Interviewer: The target is DhaL, the ADP-binding subunit of phosphoenolpyruvate-dihydroxyacetone phosphotransferase from Gammaproteobacteria.

Target sequence: MNISPHHLPRFFKAINTELDSNADEIIGLDQAIGDGDHLTNLQRGLKAVQKIEVELSEMNWSDALMKIGMTLMSTMGGASGSLFGSFFLAMSKAAKGKTMDAQHLAAMFDAGVSSVKQRGKADIGEKTMLDSLIPACESLKQDVATNQDLAVTVANLKQAAEKGMLSTEAMVATKGRASFLGERARGHLDAGARTSQLIISVIADEVIHIQNEN

Starting minibinder: KESKMQRDLKRLLRRLRGSGGDDEREALARVLEELISRHPDEFSKYFDSPGEAENYFRQFLNDFEENNGDFNIDDVEDALEALVDFMDDDDQ

Predicted starting complex, target first:
């Protein structure tokens, strides 16, 4: 696997396209049980990151991830900004001095997930982005530990993220505005879990596309 | 578990909230300047000088206010706590 910061513009483009294509659904989910601003905040942060994508592409992974995290932290706003920012800052720390290979990517992702758990004071089953991130992280770590084929690893990662995201429909929230709804939150997917799953899926697909070019 | 820098940040933020009446953005900038002065070794891992760190955080606060349309001190404090957690590196 040969992924470098020069690929970041491709990742940002894929993410933005996927969020745009699913915007009506995400807005609907967030209006039903959230604050109604999740997609707007996320897109604002991603646009700010895109504005510096050329600079990012010339950095090493640790510096690029740090800059992404700091940019999201200030531009997304709200609790989502600190959670998304913390995810990338933790990945930056885990990436320092390391090459981007499957083992280091899994360790970076795990560090990012752990940071979101700590910052958000939440865990799986609480109707948050972690319900997508944690299953995806566990799938990635397992397949990397067994030296699984990349195409199979990507398929499993996407499936785990999707299954986690779908499981939020039955959950009662403990965090944010949705926590005041109690049982009324059931029957609605968590918007943050959905956006996280979409982002994981398009990044994973782009990794396969890049691999096929080599 | 909680680092000295994180405890200092929380102490300074608590003092800021108790003072009232001040421009919150400028008061936060002063909190960050004091935090940088108290923890020069931690900030030097990421910034070439205390002045560079201070400039970064002033720009951070400006960006936060500009992009959110309203200066919500709780969200800024949460973001600052996350940044301090990132910079806290007893293992390096």
């Amino acid at each position: 696997m040969n992924i470098s910061p020069h690929h970041l513009p491709r990742f940002f483009k894929a993410i933005n396209t996927e969020l745009d294509s699913n915007a009506d659904e995400i807005i609907g989910l967030d209006q039903a049980i959230g604050d109604g601003d999740h997609l707007t905040n996320l897109q604002r942060g991603l646009k700010a990151v895109q504005k510096i994508e050329v600079e990012l592409s010339e950095m090493n992974w640790s510096d690029a991830l740090m800059k992404i995290g700091m940019t999201l932290m200030s531009t997304m706003g709200g609790a989502s900004g600190s959670l998304f920012g913390s995810f990338f800052l933790a990945m930056s720390k885990a990436a320092k001095g390391k090459t981007m290979d499957a083992q280091h990517l899994a360790a970076m992702f795990d560090a990012g997930v752990s940071s979101v758990k700590q910052r958000g004071k939440a865990d799986i089953g609480e109707k948050t982005m972690l319900d997508s991130l944690i299953p995806a992280c566990e799938s990635l770590k397992q397949d990397v530990a067994t030296n699984q084929d990349l195409a199979v690893t990507v398929a499993n990662l996407k499936q785990a993220a999707e299954k986690g995201m779908l499981s939020t429909e039955a959950m009662v929230a403990t965090k944010g505005r949705a926590s005041f709804l109690g049982e009324r939150a059931r029957g609605h997917l968590d918007a943050g879990a959905r956006t996280s799953q979409l982002i994981i899926s398009v990044i994973a697909d782009e990794v396969i596309h890049i691999q096929n070019e080599n | 578990k909680e680092s000295k820098m994180q405890r200092d940040l929380k102490r300074l933020l608590r003092r800021l909230r108790g003072s009232g009446g001040d421009d919150e953005r400028e008061a936060l900038a002063r909190v960050l300047e004091e935090l940088i002065s108290r923890h020069p070794d931690e900030f030097s891992k990421y910034f070439d000088s205390p002045g560079e760190a201070e400039n970064y955080f002033r720009q951070f606060l400006n960006d936060f206010e500009e992009n959110n349309g309203d200066f919500n001190i709780d969200d800024v404090e949460d973001a600052l706590e996350a940044l301090v957690d990132f910079m806290d590196d007893d293992d390096q």

Designer: Every structure and outcome here is a prediction, with no binding measurements behind it.

Interviewer: Is the candidate with Y46R and E81S worth pursuing for binding?

Designer: No, it is predicted to bind worse. Binder Tyr46 rests against target Met66; arginine instead hydrogen-bonds to target Ser62 and Ser92, near the similarly charged Lys96. Binder Ser81 replaces a salt bridge to target Arg119 with hydrogen bonds. Either trade could be costly.

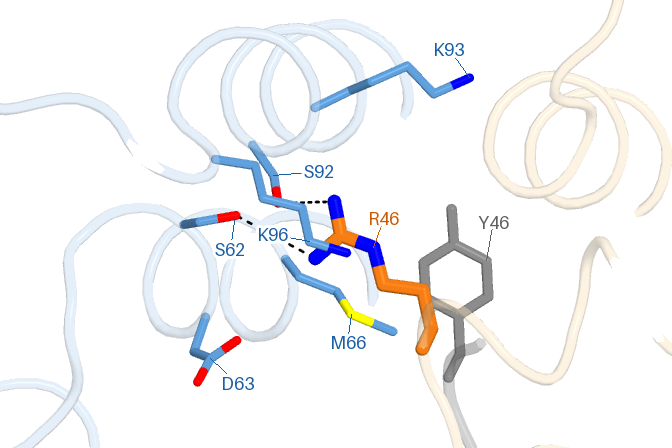
Y46R, with the old side chain gray, the new one orange, and target residues including Ser62, Met66, Ser92 and Lys96 blue. Dashes in these pictures mark polar contacts in a single prediction; the text counts only contacts that most of the models share.

Interviewer: I only have budget for candidates that improve binding. Does F60Q with L83F qualify?

Designer: It doesn't; predicted binding falls sharply, with no reliable placement on the target. Binder Phe60 and Leu83 normally cover target Met70, Met73 and Ser74 between them. Polar glutamine may suit that greasy patch poorly, or the added ring may crowd it.

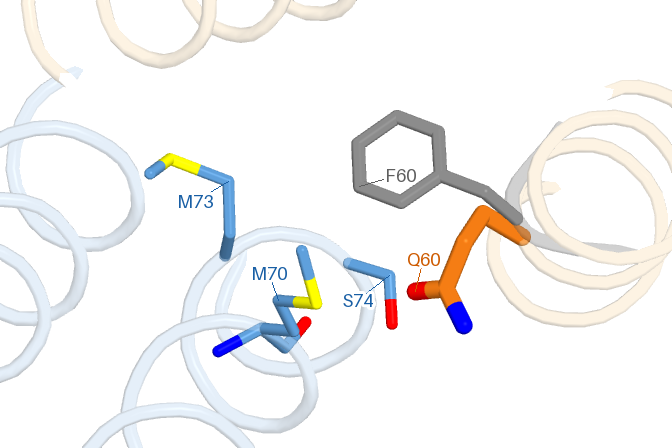
F60Q, overlaid on the parent's pose, with target Met70, Met73 and Ser74.

Interviewer: Is binding better after D75L and F86A, or not?

Designer: Not. It's predicted to be worse. Binder position 75 touches target Gly78 either way. Binder Phe86 reaches target Met66, Leu89 and Lys93, whereas alanine keeps only Leu89, so lost hydrophobic coverage is a plausible cause.

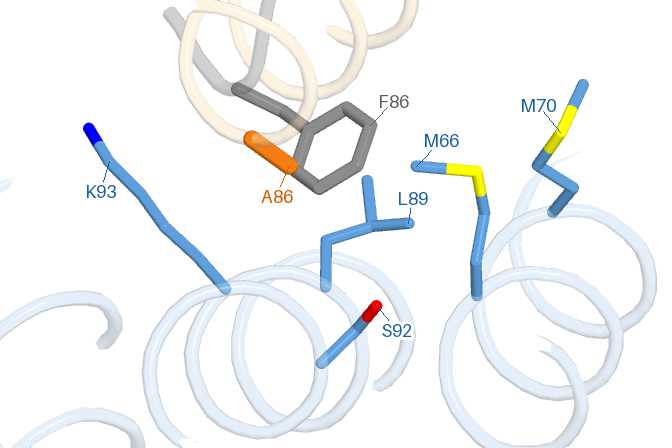
F86A beside target Met66, Leu89 and Lys93.

Interviewer: Comment on whether F60Y with L83F favours or disfavours binding.

Designer: It disfavours predicted binding. Binder Phe83 adds target Met66 to its contacts, but binder Tyr60 keeps only target Ser74, and both it and binder Ala82 lose target Met73. The extra reach may not repay that loss.

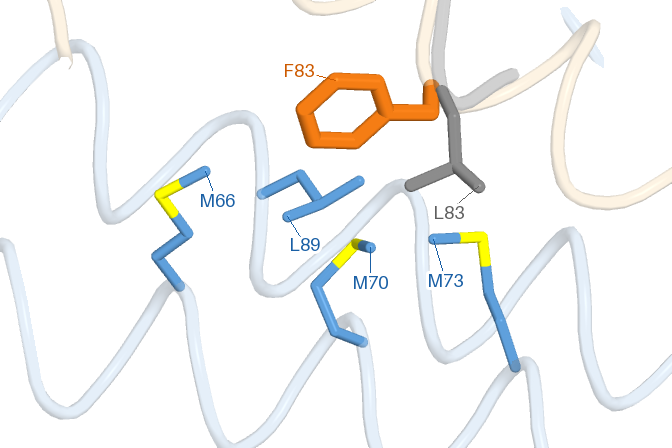
L83F among target Met66, Met70 and Met73.

Interviewer: Up, down, or flat: binding after F60M and F64Y?

Designer: Up, in the prediction, making this the parent sequence. Binder Tyr64 keeps phenylalanine's contact with target Ser74, adds Gly77 and hydrogen-bonds to the Met73 backbone. Binder Met60 retains target Ser74 but leaves Met73, while binder Tyr56 gains a hydrogen bond to target Met70's backbone. These bonds may outweigh binder Asp78 losing its links to target Ser82 and Arg119, though neither swap earns sole credit.

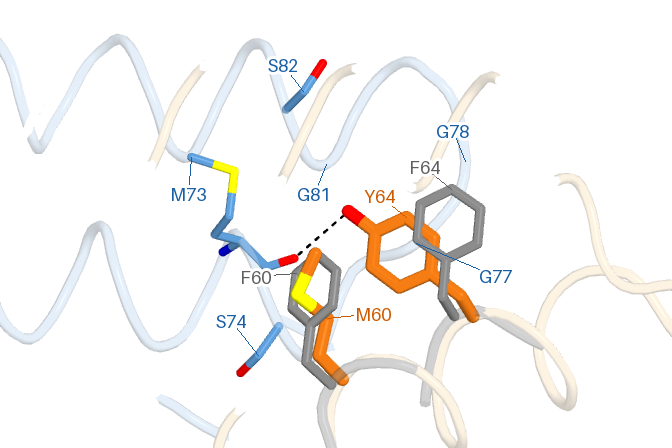
F64Y and F60M near target Met73, Ser74 and Gly77, with the old binder overlaid on the new pose.

Interviewer: Is D63E with A82R worth pursuing?

Designer: No, predicted binding is far worse, and no dependable pose emerges. In the parent, binder Asp63 touches target Thr75, and binder Ala82 sits against target Met73 and Arg119. Arginine there could bring both crowding and charge repulsion.

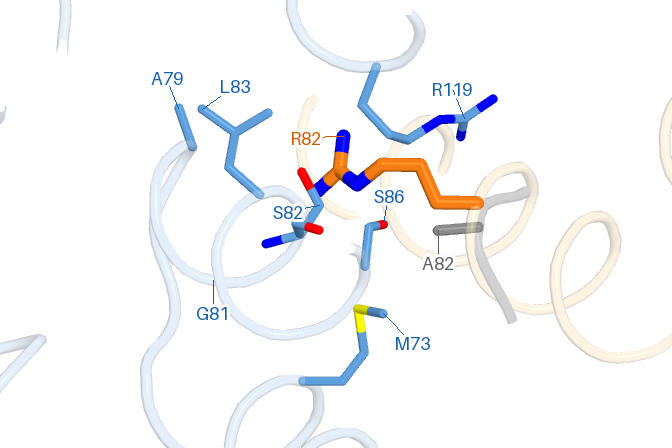
A82R, overlaid on the parent's pose, near target Met73 and Arg119.

Interviewer: Does Y56W with M60N qualify for my budget?

Designer: It doesn't; computed binding drops steeply, leaving the pose uncertain. Binder Tyr56 lies against target Met70 and Ser74, and binder Met60 against that same serine. A larger ring and a short polar amide may fit this surface badly.

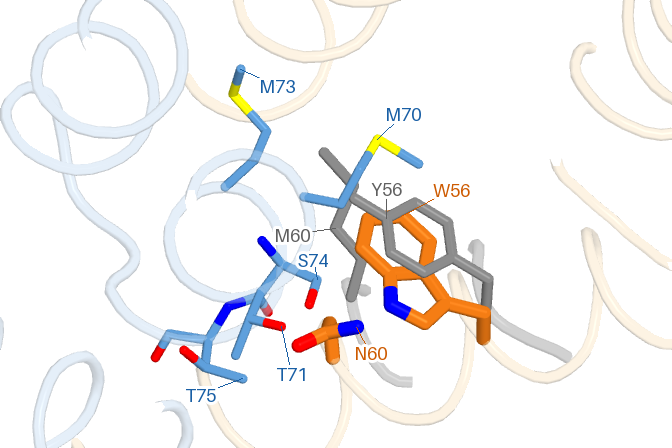
Y56W and M60N, overlaid on the parent's pose, beside target Met70 and Ser74.

Interviewer: Is binding better after N67W and L83Y, or not?

Designer: Not. It's modelled as far worse. Binder Trp67 spreads beyond asparagine's partner, target Arg44, onto Lys47, Ala48, Lys51 and Thr75. Binder Tyr83 trades target Met73 for Leu89. The binder shifts, and its Tyr46 and Phe47 lose target Met66 and Met70, suggesting the new contacts displace more valuable ones.

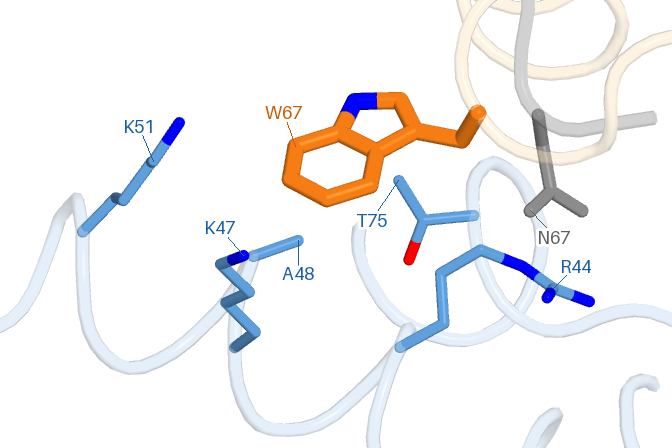
N67W near target Arg44, Lys47 and Lys51, with the old binder overlaid on the new pose.

Interviewer: Does N67E with D89N favour or disfavour binding?

Designer: It strongly disfavours predicted binding. Binder Glu67 leaves target Arg44 and hydrogen-bonds to Asn41, close to the target's negative Asp37. Binder Asn89 gives up aspartate's salt bridge to target Lys93. Both swaps appear to worsen the charge match.

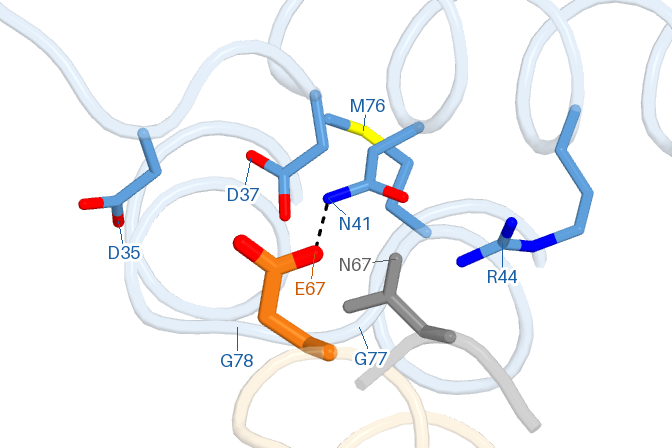
N67E among target Asp37, Asn41 and Arg44.

Interviewer: Up, down, or flat after M60V and F86V?

Designer: Far down, by prediction, without a trustworthy pose. Short, branched valines probably cannot match binder Met60's reach to target Ser74, or binder Phe86's spread across target Met66, Leu89 and Lys93.

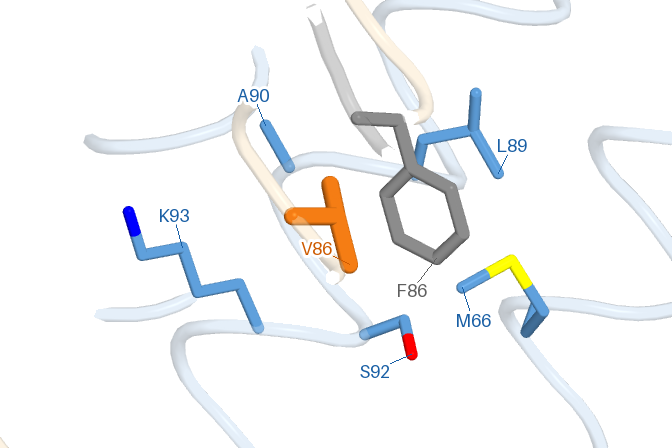
F86V with target Met66, Leu89 and Lys93.

Interviewer: Is L83F with F86A worth pursuing?

Designer: No, it is expected to bind far worse, and its placement is unresolved. A ring replacing binder Leu83, over target Met70 and Met73, apparently cannot compensate for removing the one beside target Leu89 and Lys93.

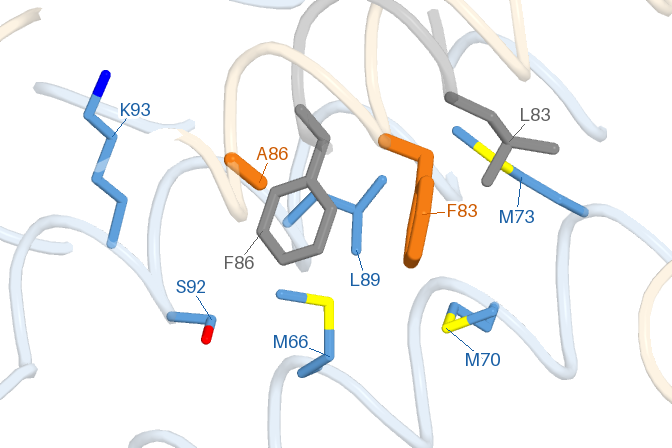
F86A and L83F near target Met70, Met73, Leu89 and Lys93.

Interviewer: Does A82S with D85W earn a place in my budget?

Designer: It doesn't; predicted binding goes down a long way. Binder Ser82 exchanges alanine's contacts with target Met73 and Arg119 for a hydrogen bond to Ser86. Binder Trp85 reaches target Ala90 and Lys93 but forfeits the Arg119 salt bridge. Releasing that arginine may be the main cost.

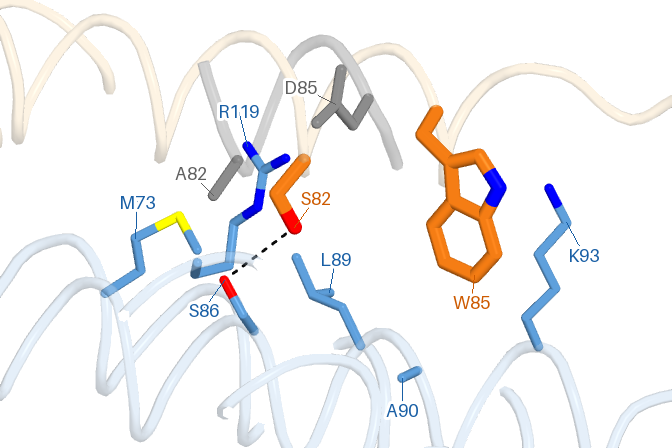
A82S and D85W with target Ser86, Ala90, Lys93 and Arg119.

Interviewer: Is binding better after N67T and A82Q, or not?

Designer: Not. It's predicted to be much worse, with no settled pose. Glutamine may overfill binder Ala82's space against target Met73 and Arg119, while threonine may miss binder Asn67's hydrogen bond to target Arg44.

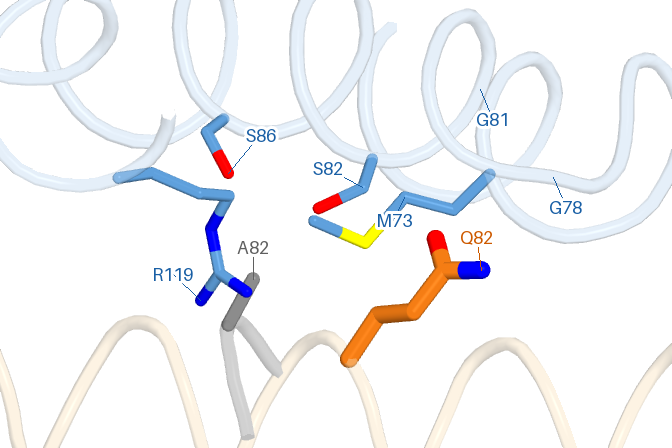
A82Q beside target Met73 and Arg119.

Interviewer: Comment on whether D63T with D78E favours binding.

Designer: It strongly favours predicted binding and becomes the parent sequence. Binder Thr63 keeps the contact with target Thr75 and adds a hydrogen bond to Ser74's backbone. Binder Asp78 only grazes target Arg119, whereas glutamate, one carbon longer, forms a salt bridge. Binder Gln59 also engages target Ser74 and Thr75. Together these gains seem to outweigh losses that include binder Tyr64's hydrogen bond to target Met73.

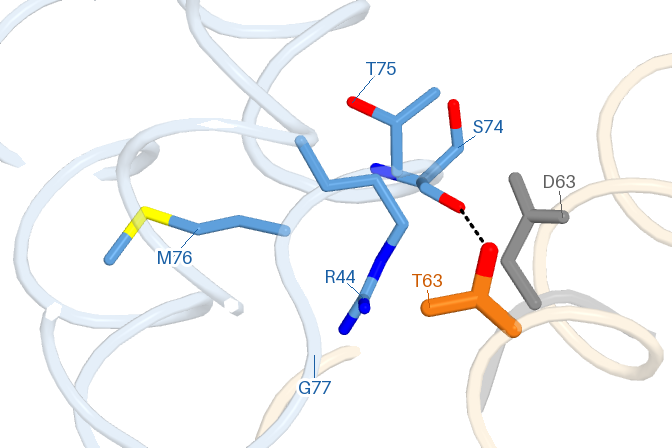
D63T beside target Ser74 and Thr75.

Interviewer: Up, down, or flat after A79L and A82W?

Designer: Sharply down in the prediction, with no credible pose. Binder Ala79 and Ala82 sit against target Met73 and Arg119 respectively, so bulky replacements probably hold their helix away from the target.

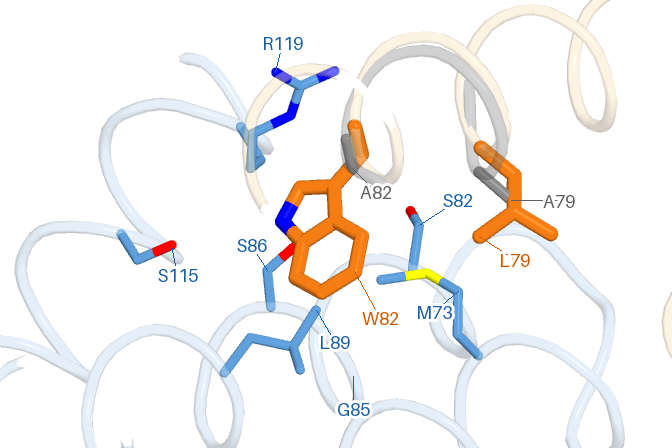
A82W and A79L, overlaid on the parent's pose, near target Met73 and Arg119.

Interviewer: Is G18E with N67V worth pursuing?

Designer: No, modelled binding is far worse, and the binder cannot be placed reliably. Neither binder Gly18 nor Asn67 steadily touches the target in this parent, so contacts don't explain the result.

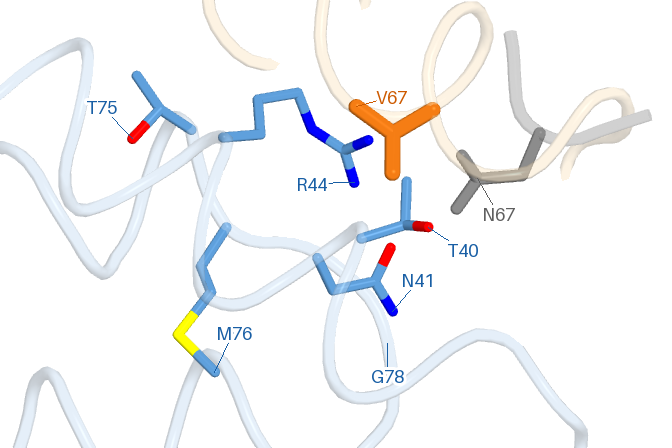
N67V, overlaid on the parent's pose, near target Asn41, Arg44 and Thr75.

Interviewer: Does G18E with N62K qualify for my budget?

Designer: It doesn't; predicted binding is about flat, so the parent stays. Neither position holds a target contact before or after, though binder Gln59 loses target Ser74 and Thr75. Since G18E is tolerated here, N67V is the likelier culprit in the previous candidate, perhaps by distorting its loop.

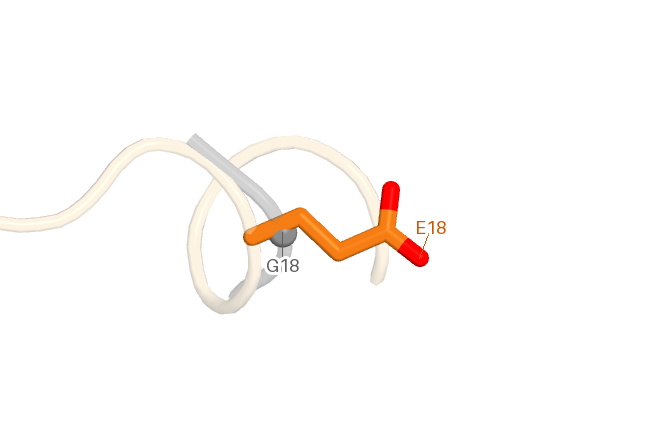
G18E, with no target residue close enough to draw.

Interviewer: Is binding better after Y56W and F86Y, or not?

Designer: Not. It's predicted to be worse. Both new rings keep the old contacts, and binder Trp56 gains target Met73 as binder Met60 loses it. That exchange doesn't clearly explain the decline.

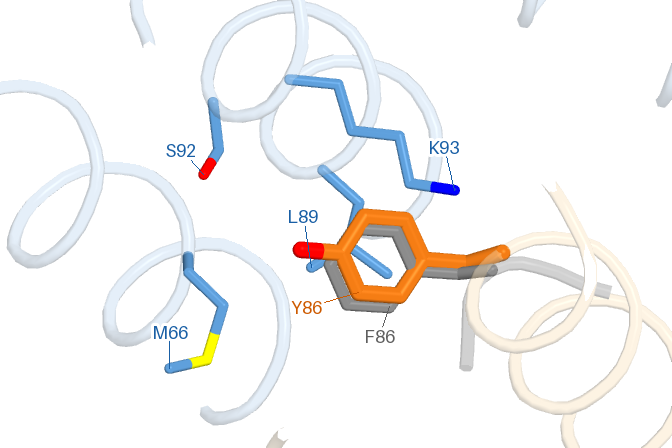
F86Y against target Met66, Leu89 and Lys93.

Interviewer: Which candidate is best overall?

Designer: The one carrying F60M, D63T, F64Y and D78E. It has a confidently modelled interface and is predicted to bind far better than the start.

Final sequence: KESKMQRDLKRLLRRLRGSGGDDEREALARVLEELISRHPDEFSKYFDSPGEAENYFRQMLNTYEENNGDFNIDDVEEALEALVDFMDDDDQ

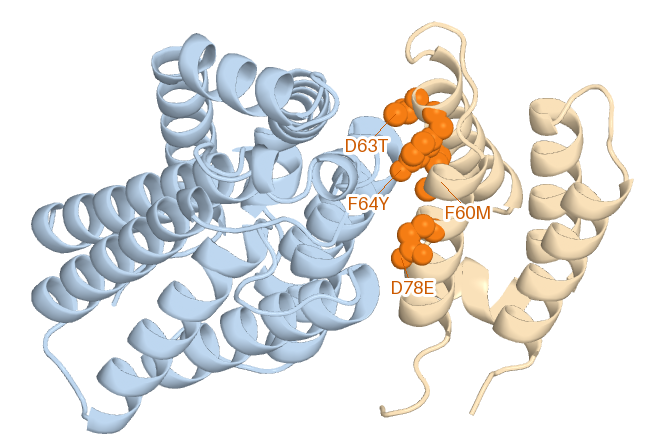
The final complex, with the target pale blue, the binder pale orange and the changed side chains as orange spheres.

Interviewer: What does this target want from a binder?

Designer: The predictions favour hydrophobic cover over target Met66, Met70, Met73 and Leu89, supplied by binder Tyr46, Phe47, Tyr56, Met60, Leu83 and Phe86, with small alanines at 79 and 82. They favour hydrogen bonds from binder Tyr56 and Thr63 to the target backbone, with binder Tyr64 lying over target Gly77 and Gly78. Acidic side chains complete the fit: binder Glu78 and Asp85 pair with target Arg119, and binder Asp89 with target Lys93.

Because the swaps come in pairs, individual blame is tentative. Still, the predictions argue against enlarging binder positions 56, 79, 82 or 83, shrinking Phe86, putting a short or polar residue at 60, replacing the loop's Asn67, or giving up salt bridges for extra surface contact.